# Side-chain choices for a minibinder against 8-oxo-dGTP diphosphatase

A tyrosine on a helix of this Bacteroidota 8-oxo-dGTP diphosphatase, close to an isoleucine and a proline, is the landmark of the site. Next to that helix run strands that mix hydrophobic and charged side chains, and a 70-residue helical minibinder lies across both. All structures and outcomes here come from computation: they are plausible, but none has been checked by experiment.

Target sequence: MIDVVAGIIWKDGRILLARRGKQKHLAGKWEFPGGKIELGESAEIALERELKEELSIQTRTEDFFDLNIHHYSSVSIKLQAYNSAYISGEICLSDHDKIEWVEIQDLLKYDFAEADIPLVYKLMQKFGYKDIN

Starting binder: QPRLEDLSPEDQELFREVIEDRSEYRKMAEARMIAEGVDPAEAHRRAVANQLEEERELILVLLEQEERRR

Computed backbone of the complex, before any changes:
């Protein structure tokens, strides 16, 4: 099981999504940016480190959001998600080929990696408007 | 073996909130498995088993966070 952390990164009421580049497994899939938690590293530190490395931004890890376990055929992912505050930095992509700041109601328009899909539904449940069943 | 009562009162409340939201996860996971051809009864069993696994791991993560705050 691989320990992974992802950031729900908020700016002006929108959430940052990143699309995996062609050189990555699951190329073309959208995700909440983050990465592997290293041995002896807290999830909060790992998230801030990964966001600096991948997107060249400084962030502050805030409240825990959710934990999901996804079983791919050859590997299982334990994904911890945290709310994350954007502090500074101009986004500079490395392993992703695209980013978008997305409104909650538009999240389901994106083709997410399977491990991230439970987070999408939880975000829509907590912050999206659900006045029709 | 981790237990819910081992958590602080604040983290027990967080755990319950997260678990209350899980009904949408189970419905979504079952629907996706069924759309992929999994028998509906089996899809349900897998969704429930996955949720129980996530509950256990959430307690462990919250306990670890509490220890780091000391």
């Amino acid at each position: 099981m691989i320990d992974v952390v992802a950031g729900i990164i908020w700016k002006d009421g929108r959430i940052l999504l990143a699309r995996r580049g062609k050189q990555k497994h699951l190329a073309g899939k959208w995700e909440f940016p983050g990465g592997k938690i290293e041995l002896g590293e807290s999830a909060e530190i790992a998230l801030e480190r990964e966001l600096k490395e991948e997107l060249s931004i400084q962030t502050r890890t805030e409240d825990f959001f959710d934990l999901n376990i996804h079983h791919y055929s050859s590997v299982s992912i334990k994904l911890q998600a945290y709310n994350s505050a954007y502090i500074s930095g101009e986004i500079c992509l490395s392993d992703h080929d695209k980013i978008e700041w997305v409104e909650i109601q538009d999240l389901l328009k994106y083709d997410f990696a399977e491990a991230d899909i439970p987070l999408v539904y939880k975000l829509m449940q907590k912050f999206g408007y659900k006045d029709i069943n | 073996q981790p237990r819910l009562e081992d958590l602080s009162p604040e983290d027990q409340e967080l755990f319950r909130e997260v678990i209350e939201d899980r009904s949408e996860y189970r419905k979504m996971a079952e629907a996706r498995m069924i759309a992929e051809g999994v028998d509906p009864a089996e899809a349900h069993r897998r969704a429930v088993a996955n949720q129980l696994e996530e509950e256990r791991e959430l307690i462990l993560v919250l306990l670890e966070q509490e220890e780091r705050r000391r």

Every mutation is in the binder, and each variant is made from the running best and compared with it.

1. Q65L is predicted to bind far worse. Binder Q65, on the second helix, hydrogen-bonds to target Y82, which a leucine side chain cannot do. The model finds no reliable placement for this variant, so its contacts are unknown, but the polar link to Y82 is probably important.

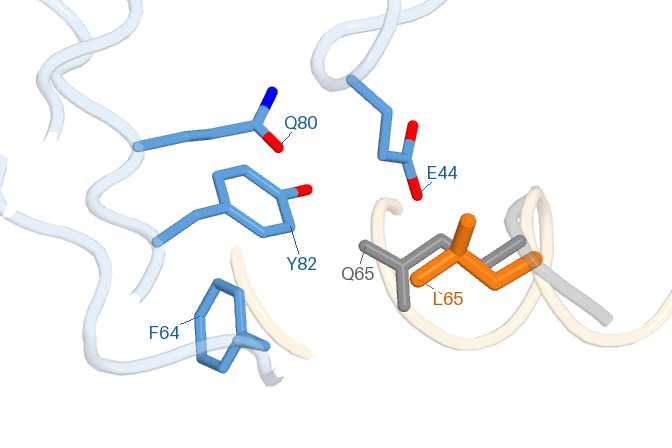
Q65L laid onto the earlier design's pose near target E44, F64, Q80 and Y82, with the old side chain gray, the new one orange and target residues blue. Here and below, any dashes link polar atoms that lie close in one sampled model; some don't hold up in repeat predictions, and the text doesn't count them.

2. Y25F leaves predicted binding about the same. On the binder's first helix, Y25 rests against target P118, and phenylalanine keeps that contact while also reaching target Y121. The hydroxyl appears dispensable, but removing it brings no clear gain, so tyrosine stays.

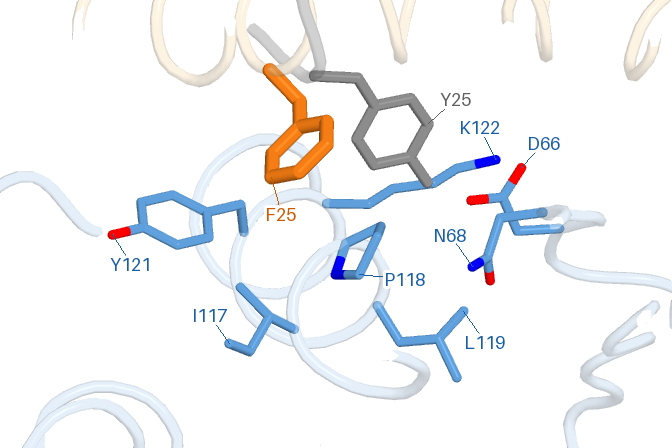
Y25F with target residues including I117, P118 and Y121.

3. V18K is computed to be roughly neutral. Binder V18, on the first helix, only grazes target F64, F65, D66 and K122. Lysine lies along D66 and hydrogen-bonds to the F65 backbone, but the salt bridge from binder E17 to target K126 disappears, and binder V61 shifts from target L67 to F64. The gains and losses may cancel, and the mutation is not kept.

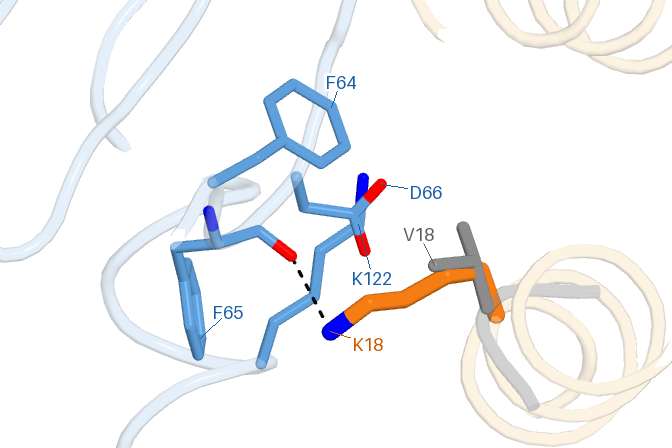
V18K beside target F64, F65, D66 and K122.

4. L58K is predicted to diminish binding. Binder L58, on the second helix, sits against the ring of target F64, and with lysine there the complex cannot be modelled with confidence. A likely cause is the cost of putting a charge into a hydrophobic contact.

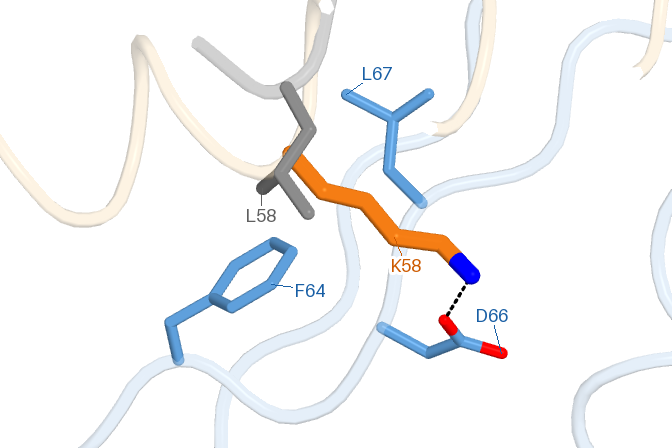
L58K near target F64, D66 and L67.

5. N50H is predicted to bind better, and it becomes the running best. Asparagine and histidine at this second-helix position both hydrogen-bond to the backbone of target I69, so the contacts do not explain the gain. The more rigid ring may present that bond more favorably.

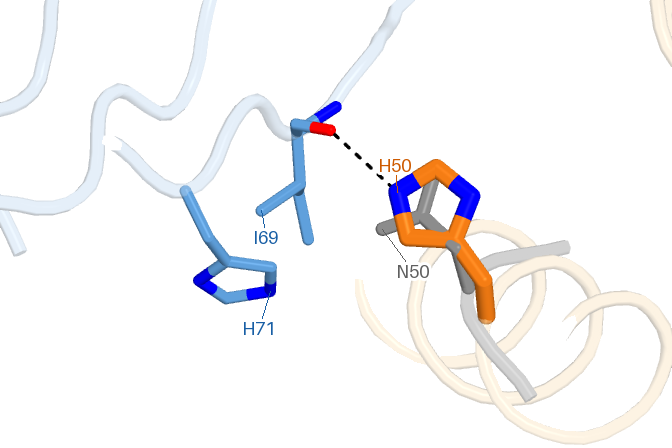
N50H next to target I69 and H71.

6. E53R is computed to be unfavorable. Binder E53, a turn further along, leans on target I69 and hydrogen-bonds to target H71. Arginine does both too, and binder H50 even gains side-chain contact with I69. The contacts leave the loss unexplained, though an acid may suit the neighborhood of target H71 and K78 better than a base.

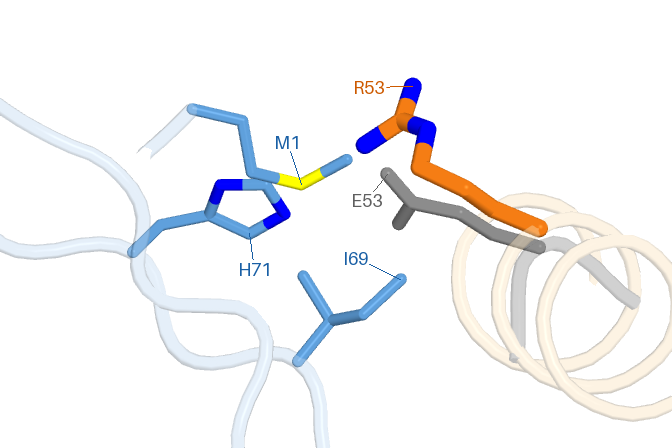
E53R with target M1, I69 and H71.

7. M28F is predicted to boost binding and is carried forward with N50H. Both side chains meet target Y121 from the binder's first helix, but phenylalanine offers a broad, rigid face that plausibly fits the tyrosine better. Nearby contacts shift as well. Binder D21 gives up its backbone hydrogen bond to target Q125 and its salt bridge with target K126. Binder S23 and the backbone of binder E24 now hydrogen-bond to Q125, with E24 also nestling against it.

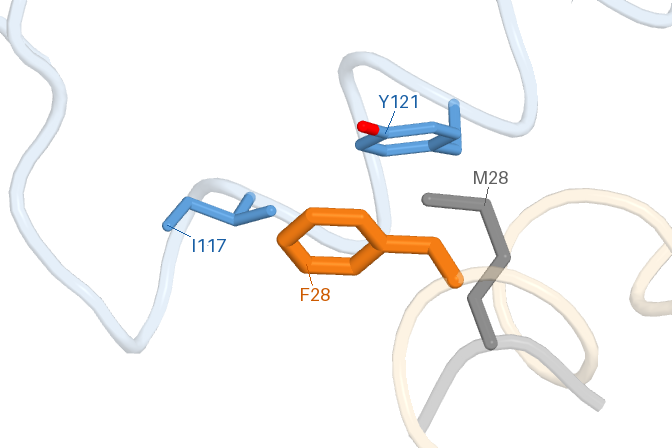
M28F beside target I117 and Y121.

8. With F28V, the design is predicted to bind worse. Valine still touches target Y121, but binder Y25 loses contact with target I117 and binder S23 loses its bond to target Q125. Binder D21 recovers its earlier interactions. Since phenylalanine outperforms both methionine and valine, the position seems to reward a large aromatic surface, and F28 stays.

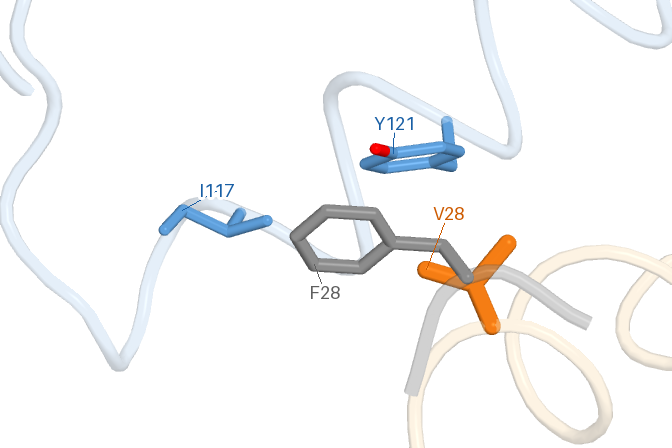
F28V beside target I117 and Y121.

9. Y25L is predicted to diminish binding. In the running best, binder Y25 spans target I117, P118 and Y121, whereas leucine reaches only Y121. The hydrogen bonds from binder S23 and E24 to target Q125 also go, although binder D21 pairs with target K126 again. Given that phenylalanine was tolerated earlier, the ring is probably what counts, since flat aromatics sit well against proline.

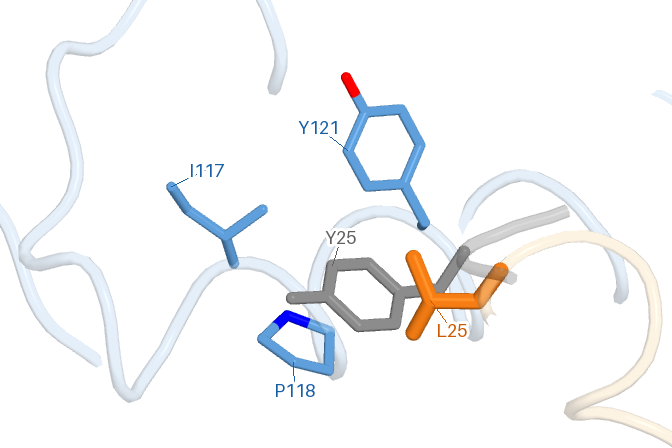
Y25L with target I117, P118 and Y121.

10. E54I is computed to be favorable and joins N50H+M28F in the running best. Binder E54, on the second helix, lies over target N68 and I69 and hydrogen-bonds to the I69 backbone. Isoleucine gives up the bond but covers the same residues, presumably sparing the cost of stripping water from a carboxylate. Elsewhere, binder D21 settles against target K126 and forms salt bridges with it and K122, which may contribute. Binder E57 and V61 lose touch with target L67.

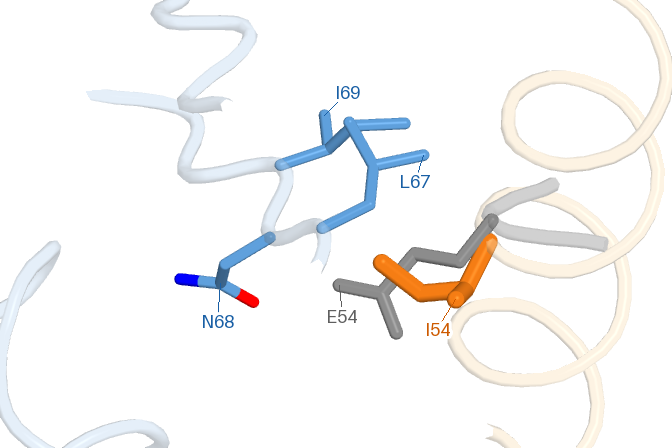
E54I over target L67, N68 and I69.

11. R22H is predicted to bind worse. From the first helix, binder R22 forms a salt bridge with target D66 and hydrogen-bonds to target N68 and the L67 backbone. The shorter, mostly neutral histidine keeps the backbone bond, but makes only a hydrogen bond to D66 and misses N68. Binder S23 and E24 also lose their bonds to target Q125. Arginine's reach and charge both seem useful here.

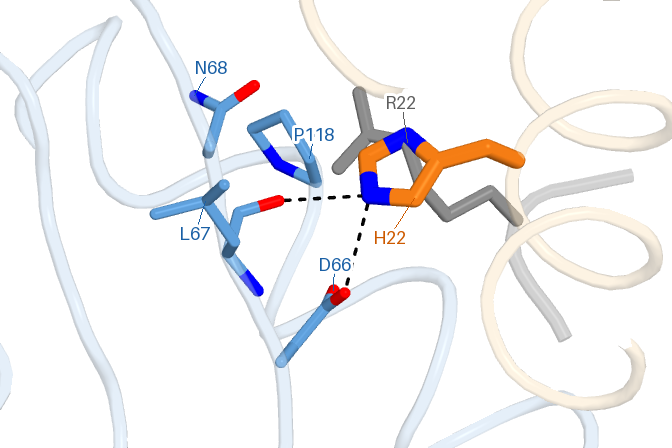
R22H near target D66, L67, N68 and P118.

12. E57L is computed to be unfavorable. Binder E57, in the middle of the second helix, lies against target I69 and K78 and forms a salt bridge with the lysine. Leucine touches the same residues without the charge pairing, which points to the carboxylate as the valuable part.

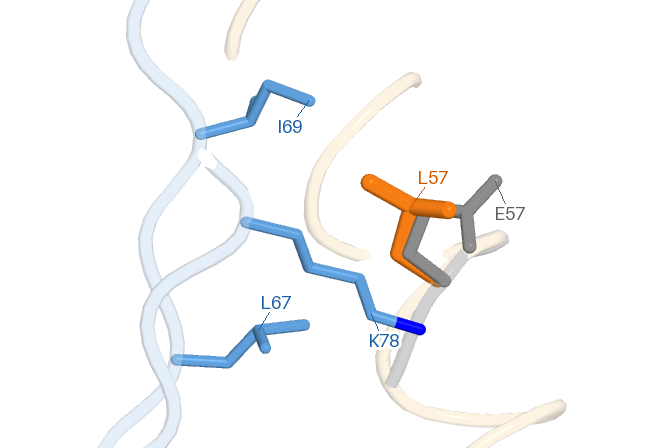
E57L with target L67, I69 and K78.

13. I54R is predicted to diminish binding sharply. Arginine abandons isoleucine's contacts with target N68 and I69, instead forming a salt bridge with target D66 and a hydrogen bond to the L67 backbone. Binder R22 already uses those partners, so the positive charges may crowd each other. The binder's S23 and E24 bonds to target Q125 are lost, as is its R68 salt bridge with target E44. Both charged residues tried at position 54 do worse than isoleucine, suggesting a nonpolar preference.

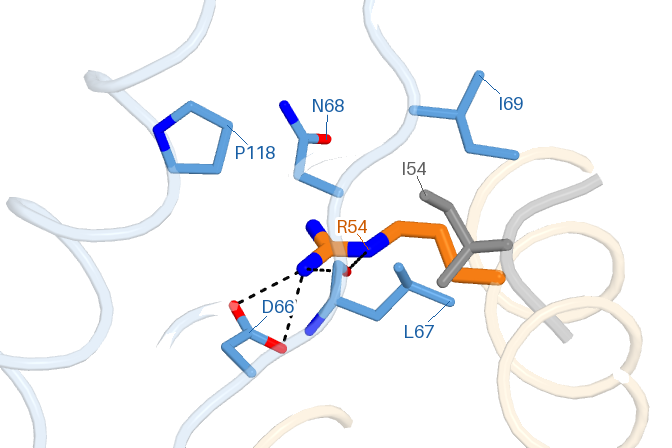
I54R near target D66, L67, N68, I69 and P118.

14. S23L makes little difference to predicted binding. Binder S23, on the first helix, hydrogen-bonds to target Q125, which leucine merely brushes. Serine stays, but the bond seems to be worth little, so its loss in other variants is unlikely to explain their decline by itself.

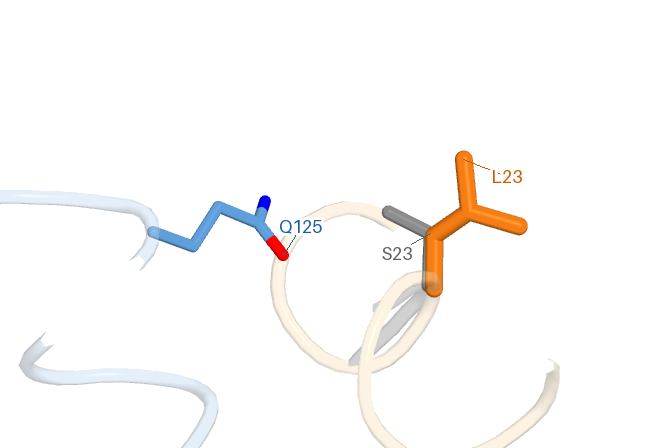
S23L next to target Q125.

15. R68Y is predicted to bind about as well as the running best and is not adopted. Near the end of the second helix, binder R68 touches target S42 and forms a salt bridge with target E44. Tyrosine retains only the S42 contact, while binder V61 regains target L67. A salt bridge at the rim may add little because water competes for both charges.

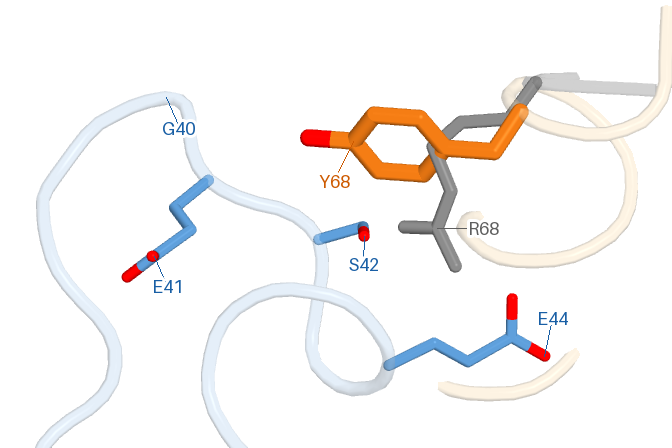
R68Y beside target G40, E41, S42 and E44.

16. E57K is computed to be strongly unfavorable. It replaces the acid that pairs with target K78 by a like charge, and no dependable binding pose emerges. Repulsion is the likely cause, and it fits the series at binder position 57: glutamate does best, neutral leucine worse and lysine far worse.

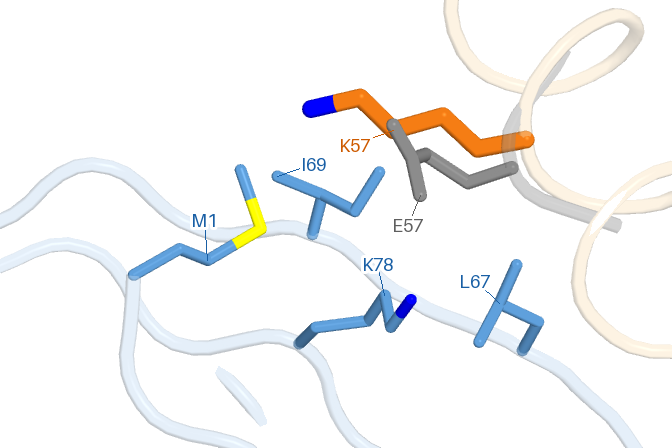
E57K laid onto the earlier design's pose, near target M1, L67, I69 and K78.

17. R68A leaves predicted binding essentially unchanged. Alanine loses arginine's contacts with target S42 and E44 and makes no lasting ones of its own. Together with the tyrosine result, this suggests that binder position 68 contributes little. Arginine is retained.

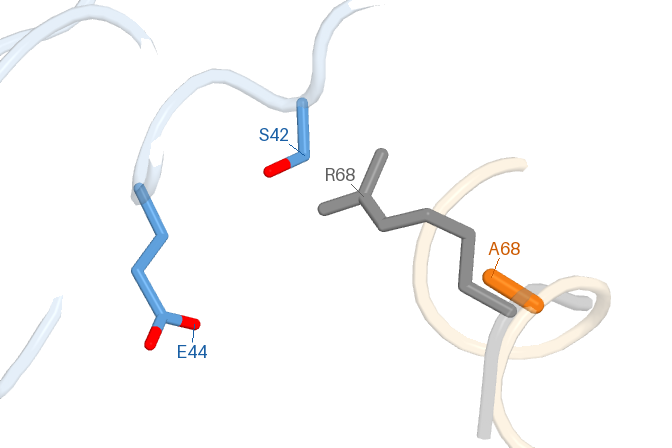
R68A near target S42 and E44.

The overall best design is N50H+M28F+E54I. It is predicted to bind far better than the starting binder, and its interface is modelled with confidence.

Final binder: QPRLEDLSPEDQELFREVIEDRSEYRKFAEARMIAEGVDPAEAHRRAVAHQLEIERELILVLLEQEERRR

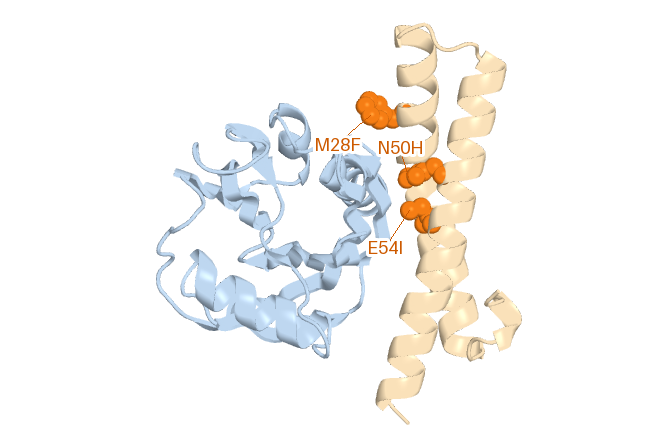
The final complex, with the target pale blue, the binder pale orange and the side chains that differ from the start as orange spheres.

Against the target's helical patch of I117, P118 and Y121, the predictions favor aromatic rings: tyrosine or phenylalanine at binder position 25, and phenylalanine at 28. Along the strands they favor hydrophobic side chains, with isoleucine at binder 54 over target N68 and I69, and leucine at binder 58 against target F64.

Around these, the favored polar residues are binder R22 for target D66, L67 and N68, binder H50 for the target I69 backbone, binder E53 for target H71, binder E57 for target K78, and binder Q65 for target Y82. Binder positions 18, 23 and 68 tolerate the substitutions tried. The predictions argue against smaller aliphatic residues at binder 25 and 28, histidine at 22, leucine at 57 or 65, and a positive charge at 53, 54, 57 or 58.